User: The target is PCQ3_109 from Streptomyces: MNEERITTLTNQAATLSAQRNTVTTSLKDIAADMWHEGLHNVRDLGRRTGLSRATLYTALRERGIEPTNREK

The starting binder is a nanobody: EVQLLESGGGEVQPGGSLRLSCAASGFTFSDSRMHWYRQAPGKQREWVSTISDYGRTYYAESVKGRFTISRDNAKNTLYLQMSSLRAEDTAVYYCARLDLGKIITTVWGQGTLVTVKP

Co-folded model of the target and the binder:
């Protein structure tokens, strides 16, 4: 019983995790798009996207942006 | 019904190149942000690249400089040009669209296998 229930919960978690990953990737892409539109303020991007500052710095750098405004 | 169909996978030597295609239907392709993901055996699906409806492109660090995402809106087709392929690029590649309907869901294609031989 415990093993079958754990398997079911693991499959549900994998599905939800994949969904979260695509949503999170889209938010990171949107944050980078907002930067390219002139929003050069990581704190402001955090308010608009709900992403943490740590996540935003990583996401923007991965997308070829070096944030020059380091407001925290 | 939204449908995505990947093609172009195959076996290739290290350093080789492949071009993947994703045929899209059932939605306004030109207005959509499109993604490539990949999944290696035993690993979780990982983001590879994004192209916006405005044509901006983003890449995961592991593929930057080697892969190029593009789109042809007249043909409703998404592409991934892969070059300088390495063993760690071996995976099933999926195109994806995040549908922001009443229930947020990701639409995946069936996948196309890319194998980079050791």
């Amino acid at each position: 019983m415990n093993e079958e229930r754990i398997t079911t919960l693991t499959n549900q978690a994998a599905t939800l995790s994949a969904q979260r990953n695509t949503v999170t990737t889209s938010l990171k892409d949107i944050a980078a798009d907002m930067w390219h539109e002139g929003l050069h303020n990581v704190r402001d991007l955090g308010r608009r996207t709900g992403l943490s500052r740590a996540t935003l710095y990583t996401a923007l750098r991965e997308r070829g942006i070096e944030p020059t405004n380091r407001e925290k | 019904e939204v449908q995505l169909l990947e093609s172009g996978g195959g076996e290739v030597q290290p350093g080789g190149s492949l071009r993947l295609s994703c045929a899209a239907s059932g939605f306004t392709f030109s207005d959509s942000r499109m993604h490539w993901y990949r999944q290696a055996p035993g690993k979780q699906r990982e983001w590879v690249s994004t192209i916006s409806d405005y044509g901006r492109t983003y890449y995961a660090e592991s593929v930057k400089g080697r892969f190029t995402i593009s789109r042809d809106n007249a043909k409703n087709t998404l592409y991934l040009q892969m070059s300088s392929l390495r063993a760690e690029d071996t995976a099933v590649y999926y195109c994806a669209r995040l549908d922001l309907g009443k229930i947020i869901t990701t639409v995946w294609g069936q996948g196309t296998l890319v194998t980079v031989k050791p």

Where do they meet?

Advisor: The site is a helical surface spanning target residues S17 to E37 and R61 to R63. Numbering is sequential along each chain, with no antibody scheme. Structures and binding effects alike are computed, not measured. Each variant mutates the best binder so far, called the reference, and is compared with it.

User: What do Y54->D and T105->K do together?

Advisor: Binder Y54, in CDR2, has no steady target contact, and T105, in CDR3, only grazes target Q19. Predicted binding is about the same, so the start remains the reference. K105 still grazes that glutamine, while D54 sits near the like charge of target E37. Neither old side chain seems to contribute much.

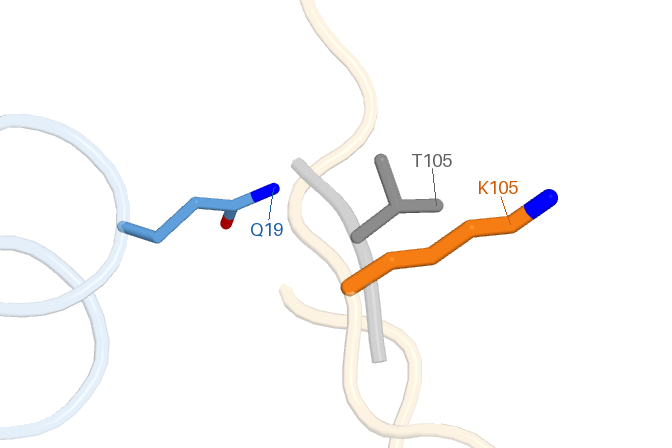
T105->K beside target Q19, with the old side chain gray, the new one orange and target residues blue. The close-ups each come from a single predicted structure, whose polar contacts are dashed; some don't hold up in repeat predictions, and the text doesn't count them.

User: What about L98->I?

Advisor: L98, in CDR3, rests against target V23. The variant is predicted to bind more weakly and is dropped. It has no reliable pose, but isoleucine branches closer to the backbone and may fit less well despite being similarly hydrophobic.

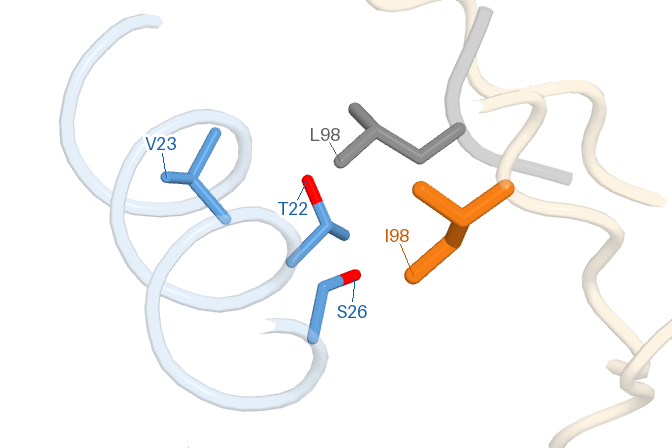
L98->I with target T22, V23 and S26.

User: And R33->I?

Advisor: Binder R33, in CDR1, lies against target D29 and forms a salt bridge with target D33. The mutation is predicted to destabilize the complex greatly. The new contacts are uncertain, but isoleucine cannot form a salt bridge and probably leaves those aspartates poorly compensated.

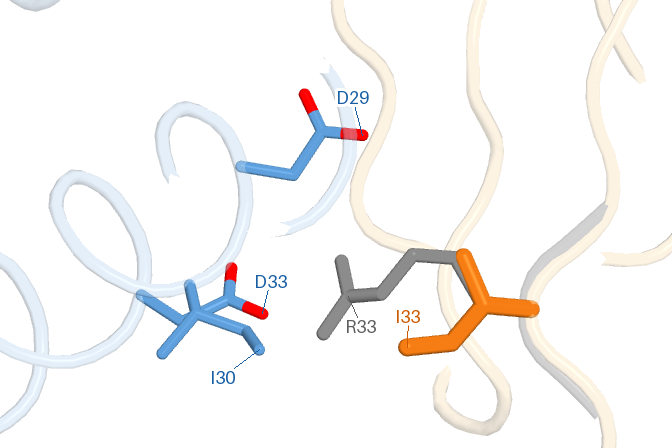
R33->I laid onto the reference pose, with target D29, I30 and D33.

User: How does Y58->D with T105->V fare?

Advisor: Y58, in CDR2, contacts target D29, A32, D33, H36 and R63, and hydrogen-bonds to both the backbone and side chain of target D33. Binder T105 brushes target Q19. This variant is a poorer predicted binder, with no dependable pose. Replacing a broad ring with a small acid on an acidic surface is the likelier cause, though the two mutations are not separated.

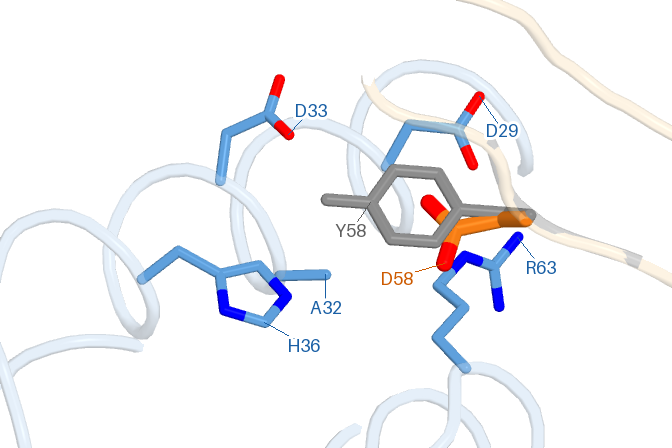
Y58->D overlaid on the reference pose, with target D29, A32, D33, H36 and R63.

User: What does L98->F do?

Advisor: It replaces the leucine touching target V23, and the predicted effect is negative. The geometry is unresolved, though the ring may be too bulky. Together with the isoleucine result, this suggests that shape matters here beyond hydrophobicity.

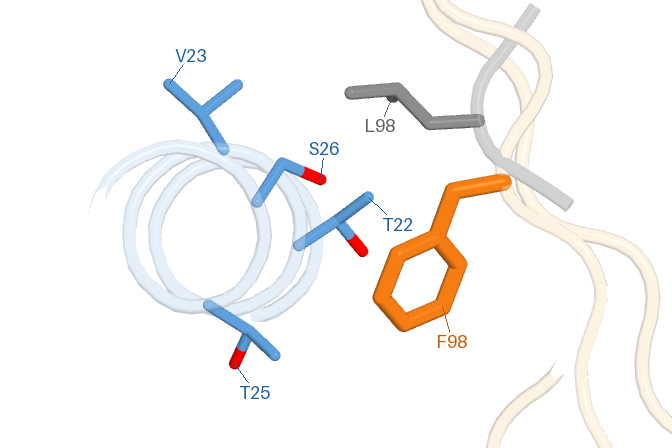
L98->F with target T22, V23, T25 and S26.

User: What about R56->Y?

Advisor: R56, in CDR2, leans on target H36. The variant is predicted to bind more tightly and becomes the reference. Y56 keeps that contact, adds packing against target D33 and hydrogen-bonds to target E37. Tyrosine probably suits the spot because its ring covers the helix surface while its hydroxyl can reach a carboxylate.

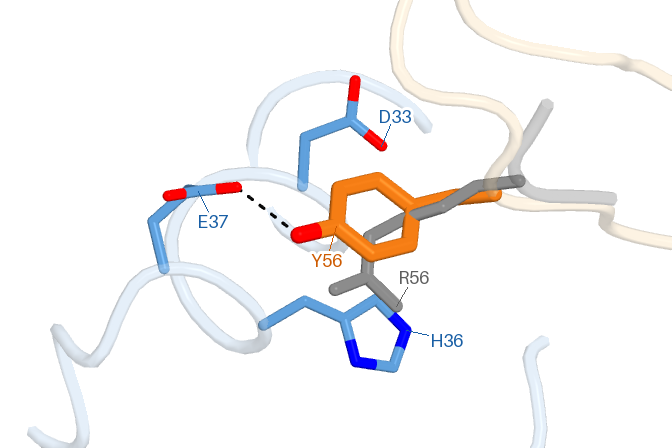
R56->Y with target D33, H36 and E37.

User: And R33->H together with Y56->H?

Advisor: Binder R33 engages target D29 and D33, while binder Y56 meets target D33, H36 and E37. The pair is predicted to bind far more weakly, so both residues stay. No trustworthy pose emerges. Histidine is shorter than either and mostly uncharged, so the salt bridge and the hydroxyl's hydrogen bond may both be lost.

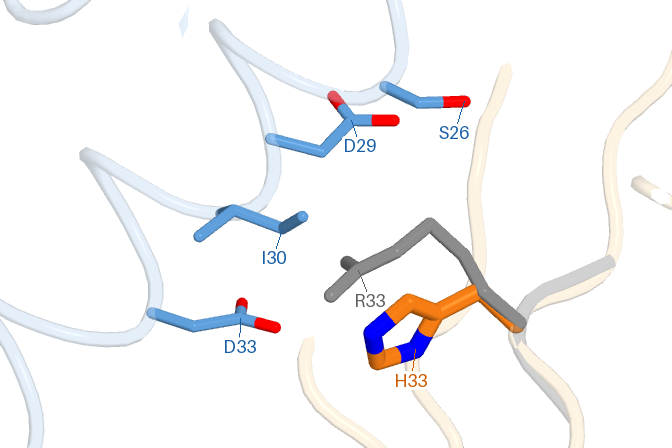
R33->H placed on the reference pose, with target S26, D29, I30 and D33.

User: What happens with T106->R?

Advisor: T106, in CDR3, sits against target T22 and hydrogen-bonds to it and to target Q19, which its backbone also bonds to. The predicted effect is strongly negative. Arginine's placement is uncertain, but such a long side chain probably cannot fit where threonine makes close polar contacts.

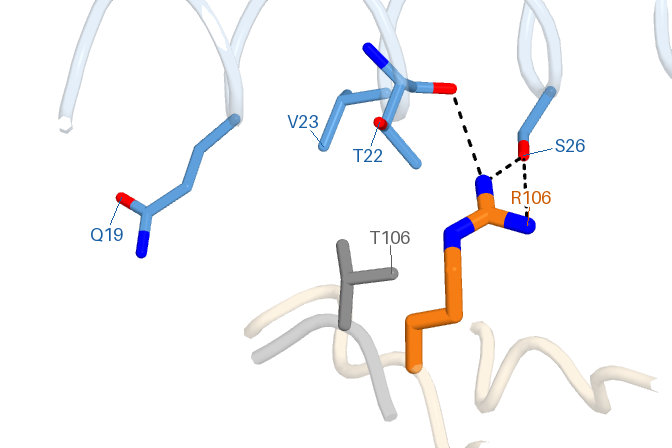
T106->R with target Q19, T22, V23 and S26.

User: And Y58->E?

Advisor: In this reference, Y58 lies across target D29, A32, H36 and R63 and hydrogen-bonds to target D33. Glutamate makes a much poorer predicted binder. With no reliable pose, the inference is that it gives up the ring's packing and brings negative charge toward two aspartates.

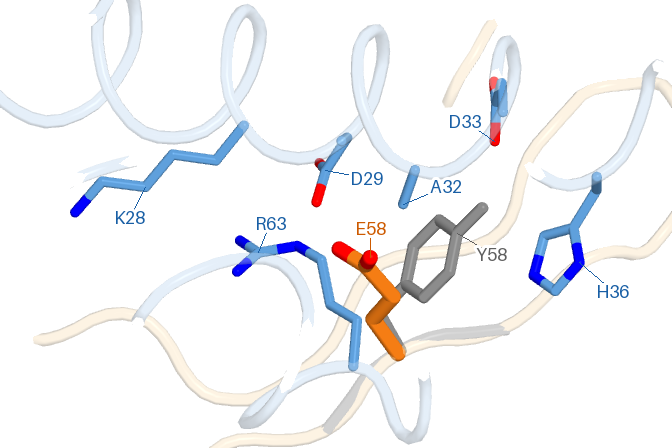
Y58->E laid onto the reference pose, with target K28, D29, A32, D33, H36 and R63.

User: What about Y58->D with Y59->H?

Advisor: Y58 has those same contacts, while its CDR2 neighbour Y59 only skims target E62. The mutations are predicted to destabilize the complex severely, and the new contacts cannot be assigned. Losing Y58 is the likely main cost, given the result for glutamate alone.

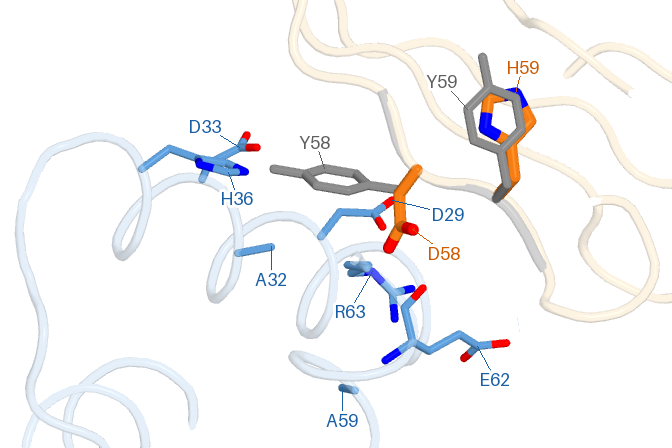
Y58->D and Y59->H overlaid on the reference pose, with target D29, A32, D33, H36, A59, E62 and R63.

User: How does H35->Q fare?

Advisor: H35, in CDR1, makes only glancing contact with target T25, S26 and D29. The mutation is predicted to stabilize the complex and is carried forward. Q35 hydrogen-bonds to target S26 and D29, probably because its flexible amide reaches partners that the rigid ring cannot.

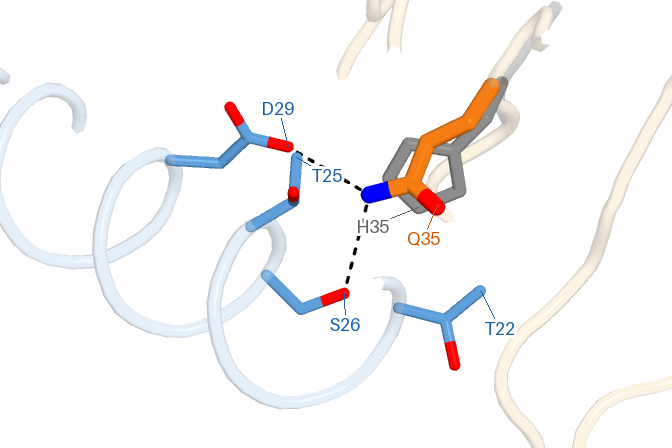
H35->Q with target T22, T25, S26 and D29.

User: What does S52->N do?

Advisor: S52, in CDR2, lightly touches target D33. The predicted effect is neutral, and serine stays. N52 packs against that aspartate and hydrogen-bonds to it, but binder Y56 loses its packing there and its hydrogen bond to target E37. The gains and losses appear to cancel.

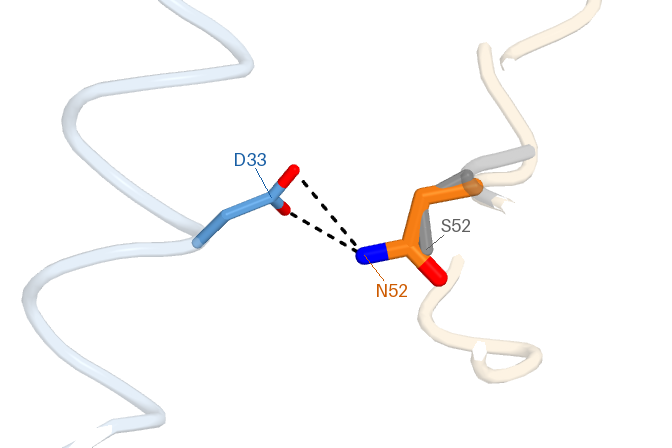
S52->N beside target D33.

User: And Y54->N with K102->L?

Advisor: Y54 now just reaches target E37, and K102, in CDR3, has no persistent target contact. This variant is a better predicted binder and becomes the reference. N54 hydrogen-bonds to target E37, L102 still lacks a steady contact, and binder T106 loses a hydrogen bond to target Q19. An amide donating to glutamate is a plausible benefit, one that aspartate at position 54 cannot offer, but neither mutation can be credited alone.

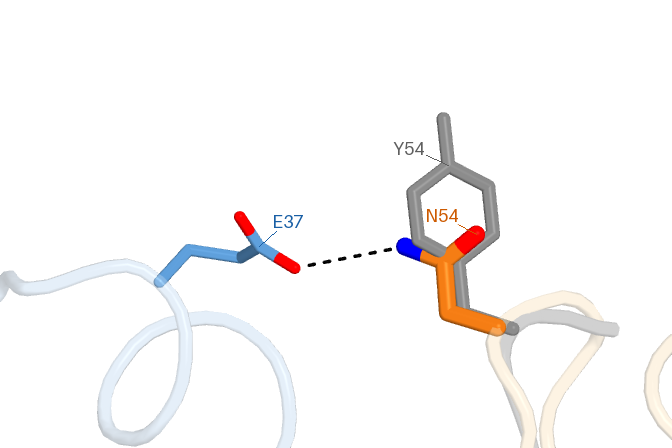
Y54->N beside target E37.

User: What about Y59->N?

Advisor: Y59 grazes target E62. Predicted binding is essentially unchanged, so the reference stands. N59 makes the same marginal contact, suggesting a peripheral position. Binder T106 gains a backbone hydrogen bond to target Q19 without evident benefit.

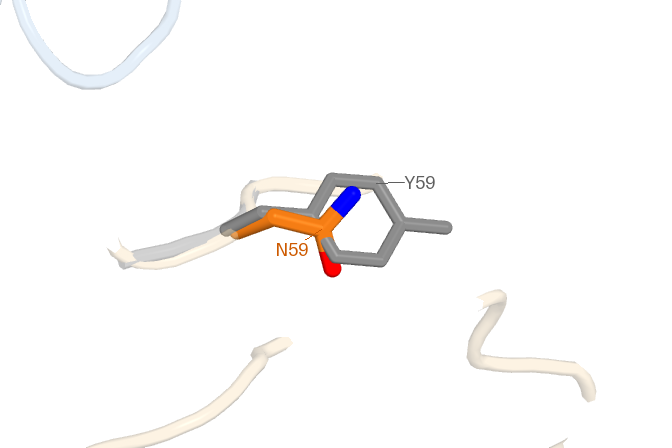
Y59->N, with no target residue close enough to draw.

User: What happens with Q35->H?

Advisor: Q35 hydrogen-bonds to target S26 and D29. With histidine restored, the nanobody is predicted to bind far more weakly, so glutamine stays. H35 only brushes target T25, S26 and D29, and binder R45 loses its backbone hydrogen bond to target N21. This supports the inference that the amide's bonds help seat the binder.

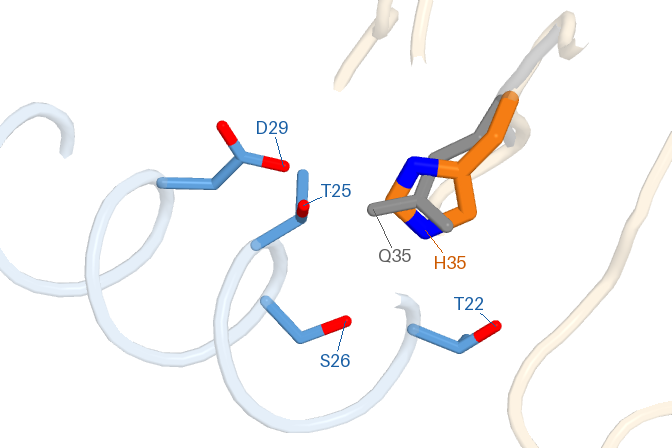
Q35->H with target T22, T25, S26 and D29.

User: And Y58->I?

Advisor: Y58 still covers target D29, A32, H36 and R63 and bonds to target D33. The predicted effect is large and negative, and the pose is uncertain. Isoleucine is uncharged, so repulsion cannot explain every loss here. The common factor is probably the missing ring and hydroxyl.

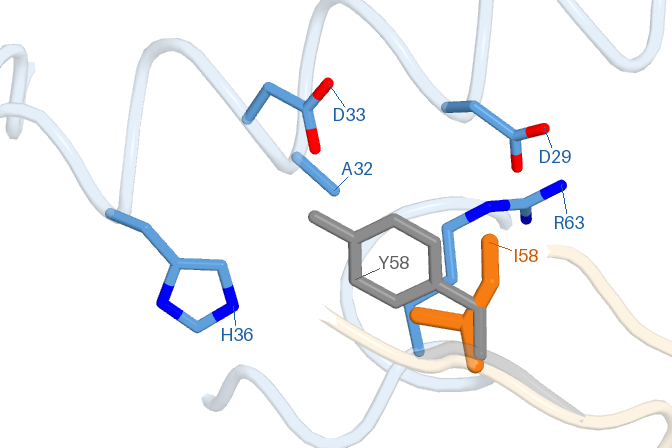
Y58->I placed on the reference pose, with target D29, A32, D33, H36 and R63.

User: How does Y59->H fare by itself?

Advisor: Y59 has only its faint contact with target E62. The variant is predicted to bind about as well and is not adopted. H59 touches that glutamate just as lightly. This points to Y58->D as the costly half of their earlier pairing.

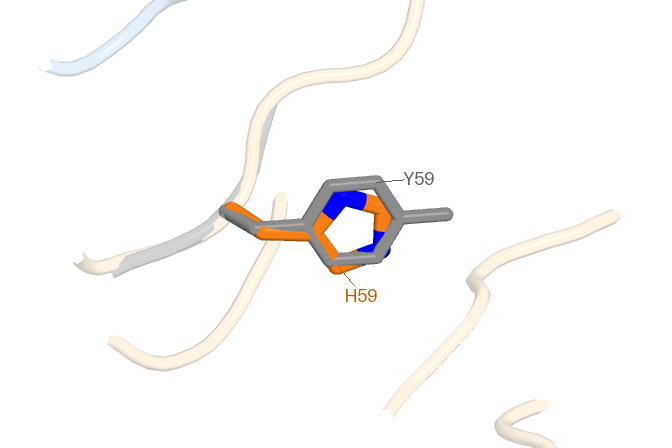
Y59->H, with no target residue near enough to show.

User: What about R33->Y?

Advisor: Binder R33 rests on target D29 and pairs its charge with target D33. Tyrosine gives a far poorer predicted binder. Y33 packs against target D29, I30 and D33 and hydrogen-bonds to the last, as binder S52 now does too. Binder L98 shifts from target V23 to target S26. These contacts apparently cannot replace the positive charge, consistent with the isoleucine and histidine variants.

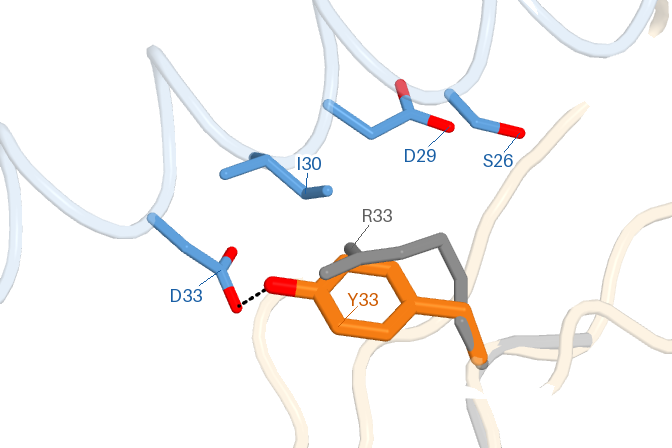
R33->Y with target S26, D29, I30 and D33.

User: Which design ranks best overall?

Advisor: It is the one carrying H35->Q, Y54->N, R56->Y and K102->L: EVQLLESGGGEVQPGGSLRLSCAASGFTFSDSRMQWYRQAPGKQREWVSTISDNGYTYYAESVKGRFTISRDNAKNTLYLQMSSLRAEDTAVYYCARLDLGLIITTVWGQGTLVTVKP

It is predicted to bind far more tightly than the start, and its modelled interface is moderately confident.

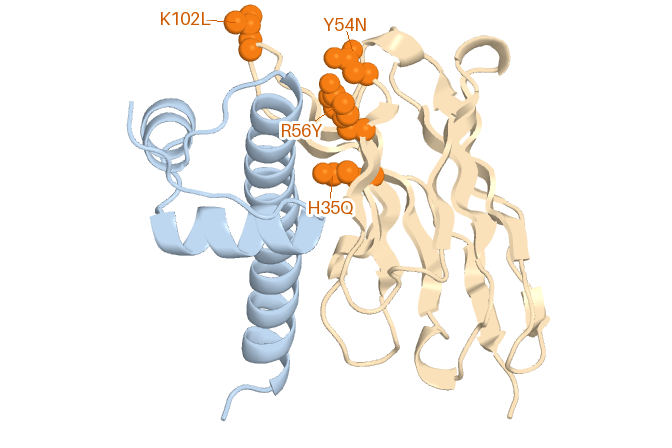
The whole final complex, target pale blue and binder pale orange, with side chains that differ from the start as orange spheres.

User: What does this target want from a binder?

Advisor: The predictions favor positive charge, hydrogen-bond donors and tyrosine rings, each in its place along the acidic stretch of target D29, D33 and E37. On the binder, that means arginine at 33 for the salt bridge, glutamine at 35 for hydrogen bonds, and tyrosines at 56 and 58 for both packing and hydrogen bonding. Charge alone is not enough, since tyrosine outranks arginine at 56. Binder N54 and L102 are favored as a pair.

Near target T22 and V23, the predictions favor a compact threonine at binder position 106 and leucine at 98. Binder framework residues Y37, R45, W47, E61, K64 and W108 also make modelled contacts, though no variant tests them. Binder positions 52 and 59 tolerate the single substitutions tried.

The predictions disfavor removing the charge at 33, acidic or aliphatic replacements at 58, histidine at 35, arginine at 106, and isoleucine or phenylalanine at 98. A new contact is expected to help most when it leaves the strong contacts around it intact.